Student: The target is a nucleotidyltransferase from Bacteroidales.

Target sequence: MDRYQIIRIIHDYMSRKPVLKAWIFGSFARGEEKAQSDIDILFVPDFEHGSFTLLTHGGMYEDLKQLLGREVDLVVDGSLRPYAQESVERDKILVYERAS

Starting minibinder sequence: MEEELLKYNEKYLKQIKKIDDAADLKIVEDFLEEIKKAVKGGKIEKKSDIASKIASGIIQWAKRLLKYNDLSEESRKRAEKIIKKAKEFL

Folding the sequences together gives this model.
Amino acid sequence: MDRYQIIRIIHDYMSRKPVLKAWIFGSFARGEEKAQSDIDILFVPDFEHGSFTLLTHGGMYEDLKQLLGREVDLVVDGSLRPYAQESVERDKILVYERAS
Amino acid sequence: MEEELLKYNEKYLKQIKKIDDAADLKIVEDFLEEIKKAVKGGKIEKKSDIASKIASGIIQWAKRLLKYNDLSEESRKRAEKIIKKAKEFL
Repeated sequence: MDRYQIIRIIHDYMSRKPVLKAWIFGSFARGEEKAQSDIDILFVPDFEHGSFTLLTHGGMYEDLKQLLGREVDLVVDGSLRPYAQESVERDKILVYERAS
Repeated sequence: MEEELLKYNEKYLKQIKKIDDAADLKIVEDFLEEIKKAVKGGKIEKKSDIASKIASGIIQWAKRLLKYNDLSEESRKRAEKIIKKAKEFL
């Protein structure tokens, strides 16, 4: 599975979930990933009407692991420690944004 | 059952903001204990879709915590134990 296919899978998946925006970050976004590197994903949940829950987050983690065939790090935007957030802001690449 | 999950969802959302690692670990450890009790009491099945998804979310969270370079050795051991226990529900 190449980089373009991975990004497309993430984009299409997020379009079906209570998600406003999603990015890749870390080694995968920088093109420095190893064959077994985690895919680091940052996203903005849509909290409207209680549509995003812990169940939703866990389900998305299970789904993405299966779809991508590798481990993922599925991070809610704003949940990282400040130093980690700063690093993510420098290298993140947008892969999904809800139309509207 | 749903009410208990919503209670933890509220706690989870409050944890999106940076908080003391020991407090975060305690919340997750308590949540795992509540799932274990619900399974033992027959309120949910161990391999149910609900238990599996909650366990997966906990595993993802703990793995993210383990990636931080300033995590104490004690907290690292607790996070690793959380992952091992949560996998029992997958």

Tutor: Every structure here, and every gain, loss or tie, is computed rather than measured.

Student: In the first trial, would you expect D21P+K53I to loosen the binder's hold?

Tutor: Yes, it is predicted to loosen. Binder D21 forms a salt bridge with target R81, and binder K53 lies against target L55 and G59. Proline removes the charge and may disturb helix 2, while isoleucine lacks lysine's reach. The variant cannot be placed reliably, so either could be responsible. The starting design remains the incumbent, our best so far.

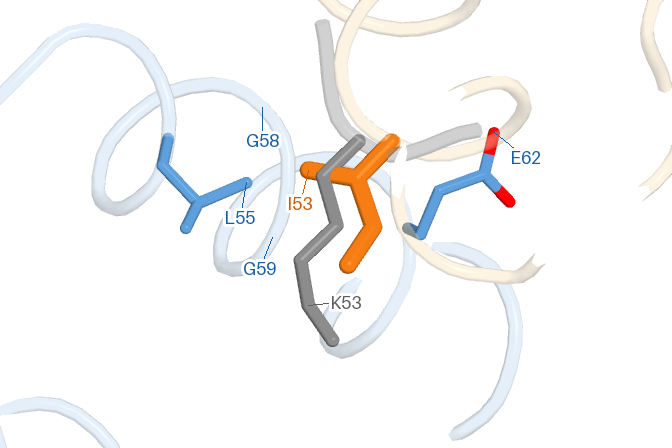
K53I near target L55, G58, G59 and E62, with the old side chain gray, the new one orange and target residues blue. These views use one predicted model apiece and draw its polar contacts as dashes; the text follows the consensus of the predictions, so the two can differ.

Student: Would swapping the incumbent for I44R+Q60F improve it?

Tutor: No, the prediction is a large setback, with no dependable binding arrangement. Binder I44 is a loop residue without lasting target contact. Binder Q60, on helix 3, hydrogen-bonds to target D73 and the L74 backbone. Phenylalanine's ring cannot make those bonds, so Q60F is the likelier cause.

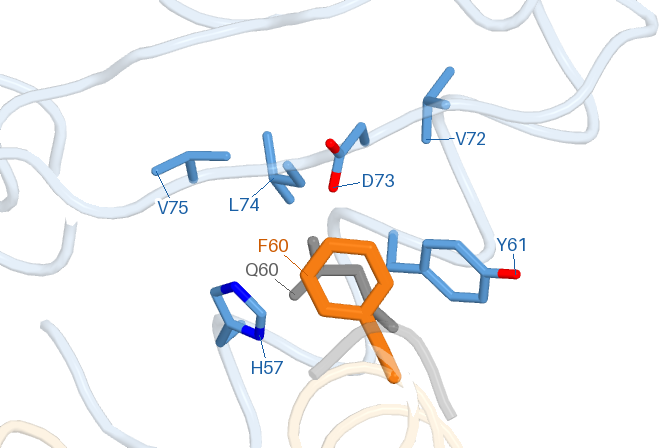
Q60F beside target Y61, D73 and L74.

Student: Suppose I order I16L+L90H. Should it bind better or worse?

Tutor: Neither; predicted binding is about the same. Binder position 16, on helix 1, holds no steady contact with either side chain, and binder L90 gives up only a faint touch on target E62. The incumbent stays.

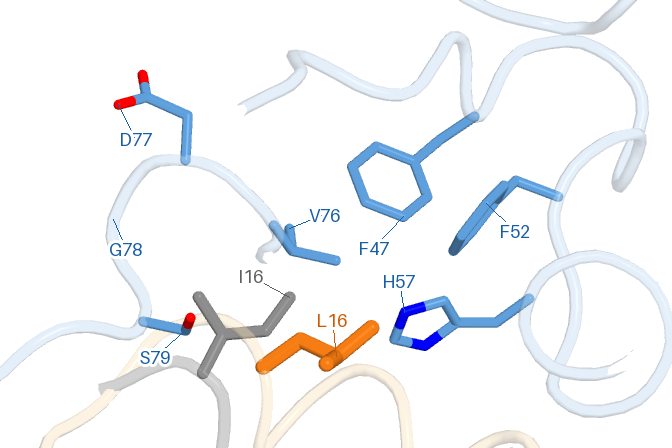
I16L with target V76, G78 and S79.

Student: How would binding shift with L13A+D21Y+F31L?

Tutor: It is predicted to weaken, and no trustworthy pose emerges. Tyrosine cannot keep binder D21's salt bridge to target R81, and leucine offers target L54 less surface than binder F31 does. Binder L13 has no regular partner on the target, though trimming it might affect the fold. These effects cannot be separated.

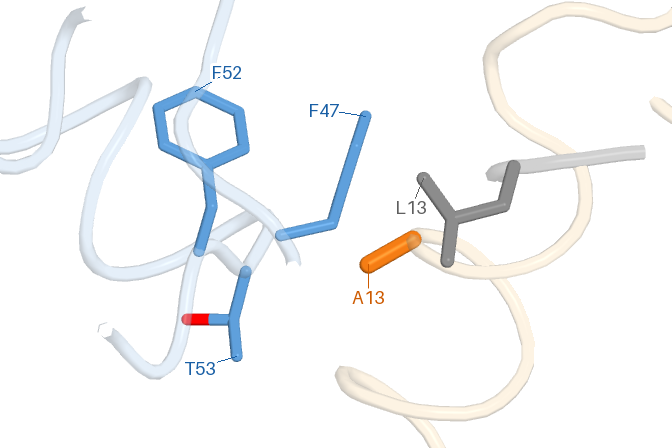
L13A with target F47, F52 and T53.

Student: How would you describe the impact of S52D+K67R+D70E?

Tutor: Negative, by the prediction. Binder S52 hydrogen-bonds to target E62, so aspartate there could bring repulsion. The other substitutions keep their charges but reshape salt-bridging residues: binder K67 pairs with target D38, D40 and D73, and binder D70 with target R81. The new pose is too uncertain to show what survives.

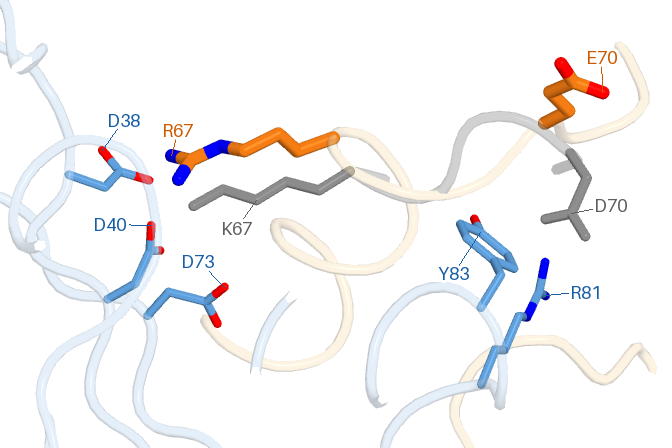
K67R and D70E, laid onto the earlier design's pose, near target D38, D40, D73 and R81.

Student: Would you expect D24R+R64A+D70E to loosen the hold?

Tutor: No, the modelled hold tightens, and this becomes the incumbent. Binder D24, on helix 2, has no stable contact, whereas the longer arginine reaches target S79 and hydrogen-bonds to its backbone, despite the like charge of target R81 nearby. Binder positions 64 and 70 lose their salt bridges to target D73 and R81, respectively. Elsewhere, binder L6 and K17 settle against target T53 and G78. The new contacts plausibly outweigh the losses, but no single substitution can take the credit.

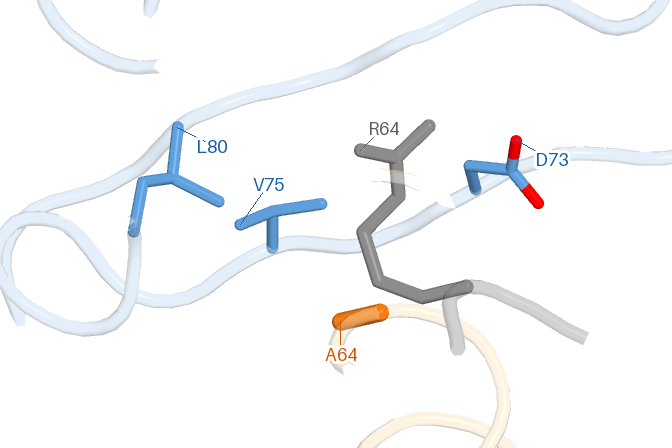
R64A beside target D73, V75 and L80.

Student: Would E2Q+S56D be an improvement on that incumbent?

Tutor: No, it is a large predicted setback, without a credible pose. Binder E2 does not engage the target, but binder S56, on helix 3, nestles against target G58, Y61 and E62 and hydrogen-bonds to that glutamate. Aspartate probably forces a negative charge into a tight space beside another.

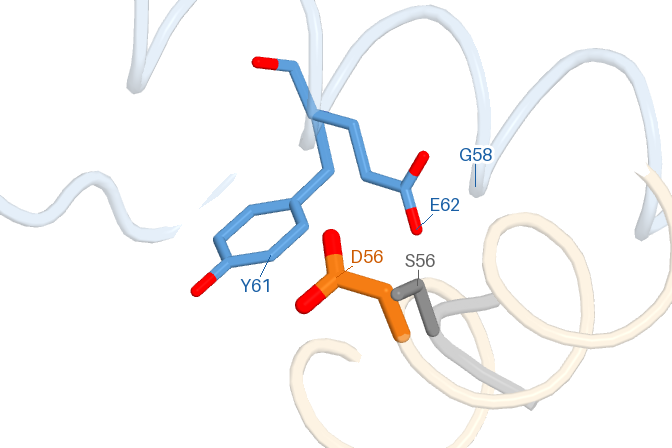
S56D, laid onto the earlier design's pose, with target G58, Y61 and E62.

Student: Should R24N+Q60M bind better or worse than the incumbent?

Tutor: Far worse, the prediction says, and its placement is unresolved. Asparagine at binder 24 may be too short to reach target S79. Binder Q60 rests on target H57 and Y61 and hydrogen-bonds to the L74 backbone; methionine is similar in size but cannot replace the amide. Together with the Q60F trial, this suggests the polar group matters.

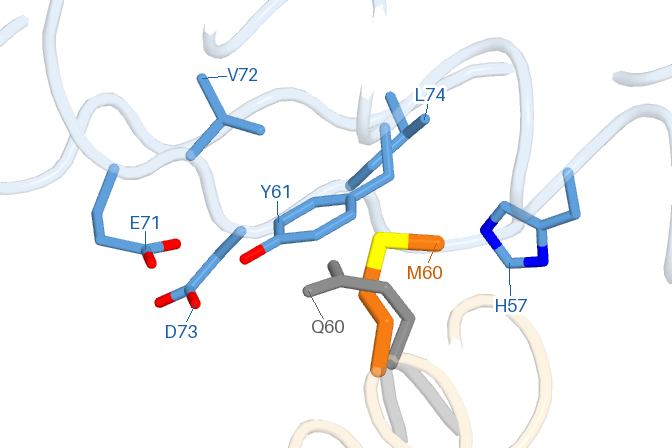
Q60M among target H57, Y61 and L74.

Student: How would binding shift if the binder took on R24A+Y68R?

Tutor: It is expected to weaken sharply, with no convincing complex. Alanine gives up the reach to target S79. Binder Y68, on helix 3, covers target F25, V75 and L80 and hydrogen-bonds to target D40. A flexible, charged arginine probably suits that largely hydrophobic patch poorly, though both substitutions may contribute.

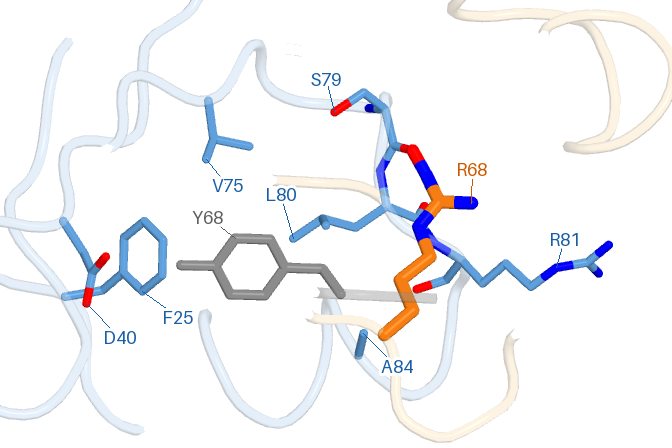
Y68R with target F25, D40, V75 and L80.

Student: What is the impact of R24K+E70D?

Tutor: Negligible, as computed. Lysine at binder 24 preserves the packing and backbone hydrogen bond at target S79, and either acid at binder 70 merely grazes the target. Binder N69 gains contacts along target S79 to R81 without a net benefit, so the incumbent stays.

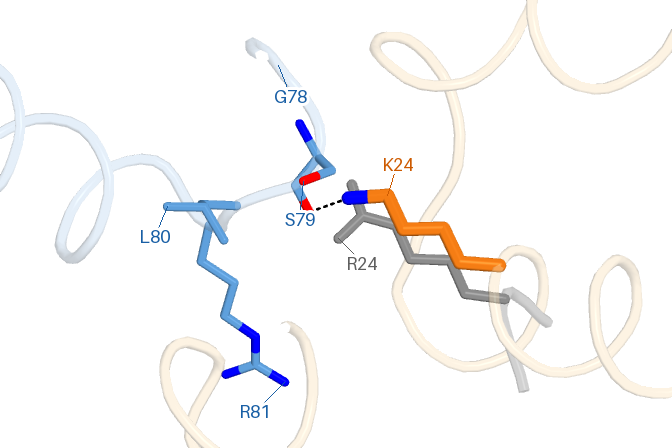
R24K beside target G78, S79, L80 and R81.

Student: Would N9H+R24F loosen the hold?

Tutor: Yes, the predicted hold loosens. Binder N9, on helix 1, touches target T53 and L54, while histidine keeps only L54. Phenylalanine at binder 24 loses both the packing and the hydrogen bond at target S79. Either loss could matter.

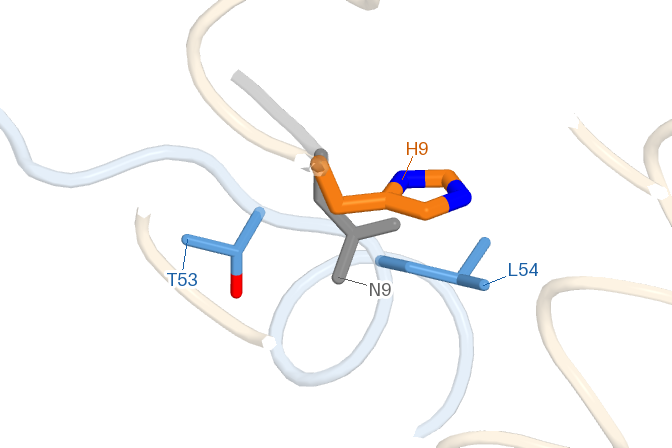
N9H next to target T53 and L54.

Student: Would trading the incumbent for R24L+E70M help?

Tutor: No, it is predicted to be a lateral change, so it is not kept. Leucine at binder 24 also lets go of target S79, but binder M70 leans on target Y83 and hydrogen-bonds to it through its own backbone. That may compensate, or the S79 contact may be dispensable.

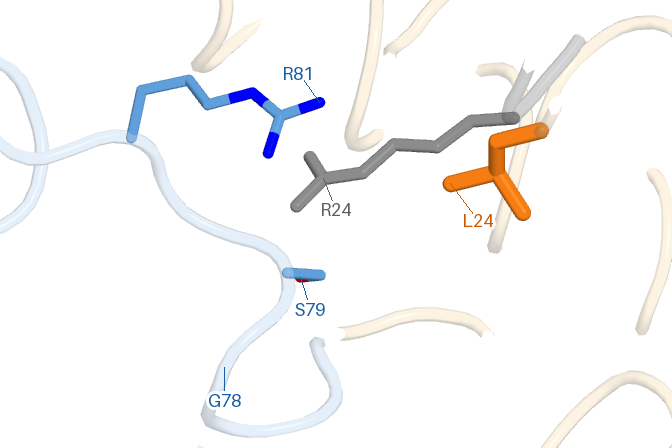
R24L with target G78, S79 and R81.

Student: If I order D20W+R24W+S56I, should I expect better or worse binding?

Tutor: Worse; computed binding drops. Neither tryptophan finds a lasting partner. Isoleucine at binder 56 still meets target G58, Y61 and E62 but loses serine's hydrogen bond. The binder also shifts, breaking its D21 salt bridge to target R81 and its L6 and K17 contacts. Extra bulk at position 56 may be what displaces it.

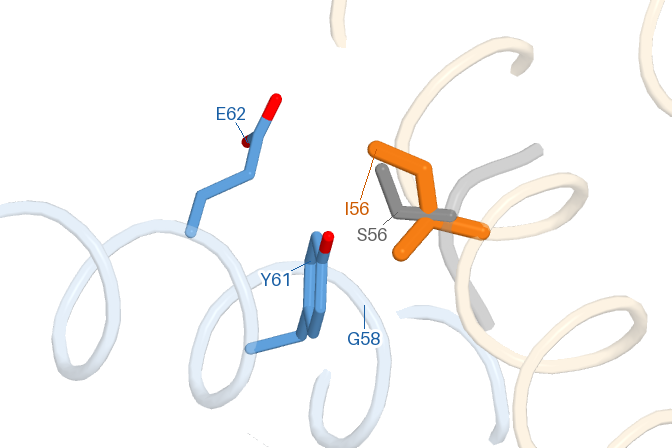
S56I against target G58, Y61 and E62.

Student: How would binding respond to L6Y+K67F?

Tutor: It is not predicted to shift, and the incumbent stands. Binder position 6 trades packing on target T53 and L55 for packing and a backbone-to-backbone hydrogen bond with target L54, while binder Y8 picks up target F52 and L54. Phenylalanine at binder 67 forfeits the salt bridges to target D40 and D73. Gains on helix 1 may offset losses on helix 3.

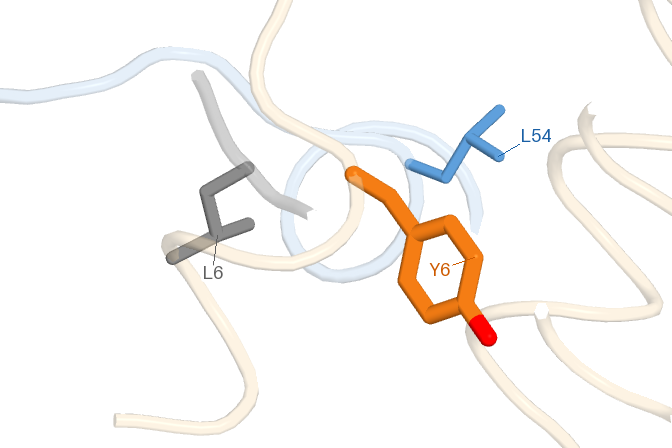
L6Y near target L54, with the old binder laid onto the new pose.

Student: How would you describe the impact of L13I+A64Q?

Tutor: Strongly positive in the prediction, making this the incumbent. Binder L13 lies against target F47 and F52, whereas isoleucine meets target V76. Binder A64 has no steady contact, but glutamine hydrogen-bonds to target D73 and the L74 backbone and rests on V75. An amide can both donate and accept hydrogen bonds, which seems well suited to this strand. Binder Y68 also moves its hydrogen bond from target D40 to D73. Q64 offers the clearer explanation, though its effect is not isolated.

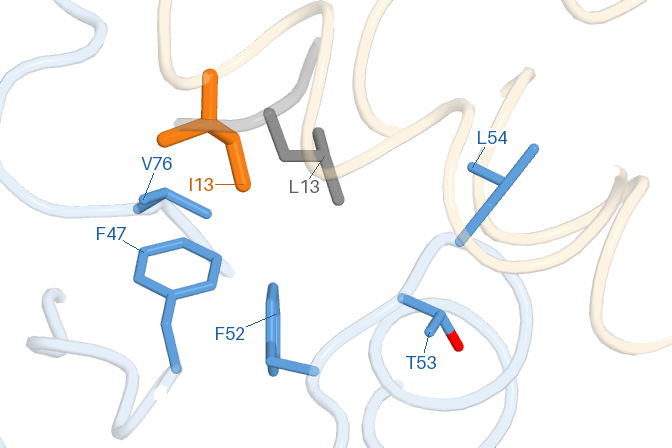
L13I with target F47, F52 and V76.

Student: Would you expect N9Y+D20G to loosen the hold?

Tutor: No, it is predicted to tighten, and both substitutions are kept. In the incumbent, binder N9 no longer holds any steady contact. Tyrosine spreads across target F52, T53, L54 and H57 and hydrogen-bonds to H57. Binder loop position 20 only brushes target R81 before and after, while binder R24 regains its bond to the target S79 backbone. Tyrosine's broad ring and hydroxyl may supply what the earlier histidine lacks, although glycine could also help by relaxing the loop.

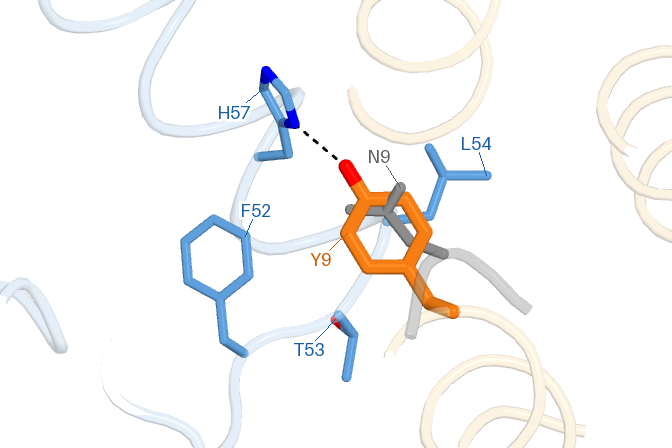
N9Y among target F52, T53, L54 and H57.

Student: Which design is best overall?

Tutor: That last one, carrying N9Y+L13I+D20G+D24R+R64Q+D70E relative to the start. It is predicted to bind far better than the starting design, with a confidently modelled interface.

Final sequence: MEEELLKYYEKYIKQIKKIGDAARLKIVEDFLEEIKKAVKGGKIEKKSDIASKIASGIIQWAKQLLKYNELSEESRKRAEKIIKKAKEFL

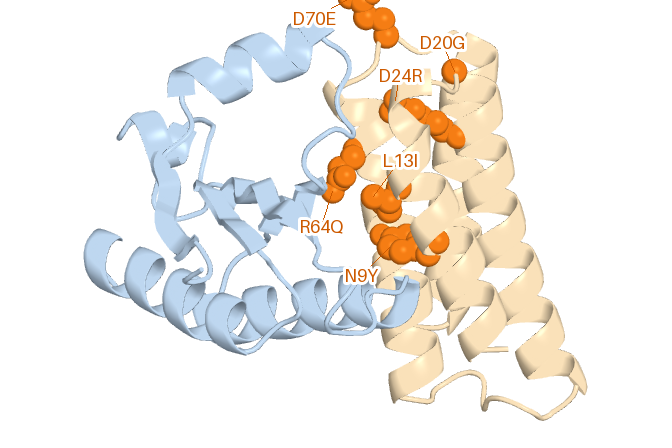
The whole final complex, with the target pale blue, the binder pale orange and side chains that differ from the start as orange spheres.

Student: What does this target want from a binder?

Tutor: The predictions favor an interface centered on helix 3. Glutamines at binder 60 and 64 hydrogen-bond to the target strand from V72 to L74, and small serines at binder 52 and 56 pair with target E62. Binder Y68 covers target F25 and L80, binder W61 meets target H57 and V76, and binder K67 complements target D40 and D73.

Around that center, they favor tyrosine at binder 9, isoleucine at 13, and hydrophobic side chains at 31 and 54 against target L54. An acid at binder 21 pairs with target R81. Arginine or lysine at binder 24 reaches target S79, though leucine is tolerated alongside E70M.

Because every trial combines substitutions, the cautions are inferences. The predictions favor avoiding acids facing target E62, bulk at binder 56, nonpolar replacements for binder Q60, and arginine in place of binder Y68.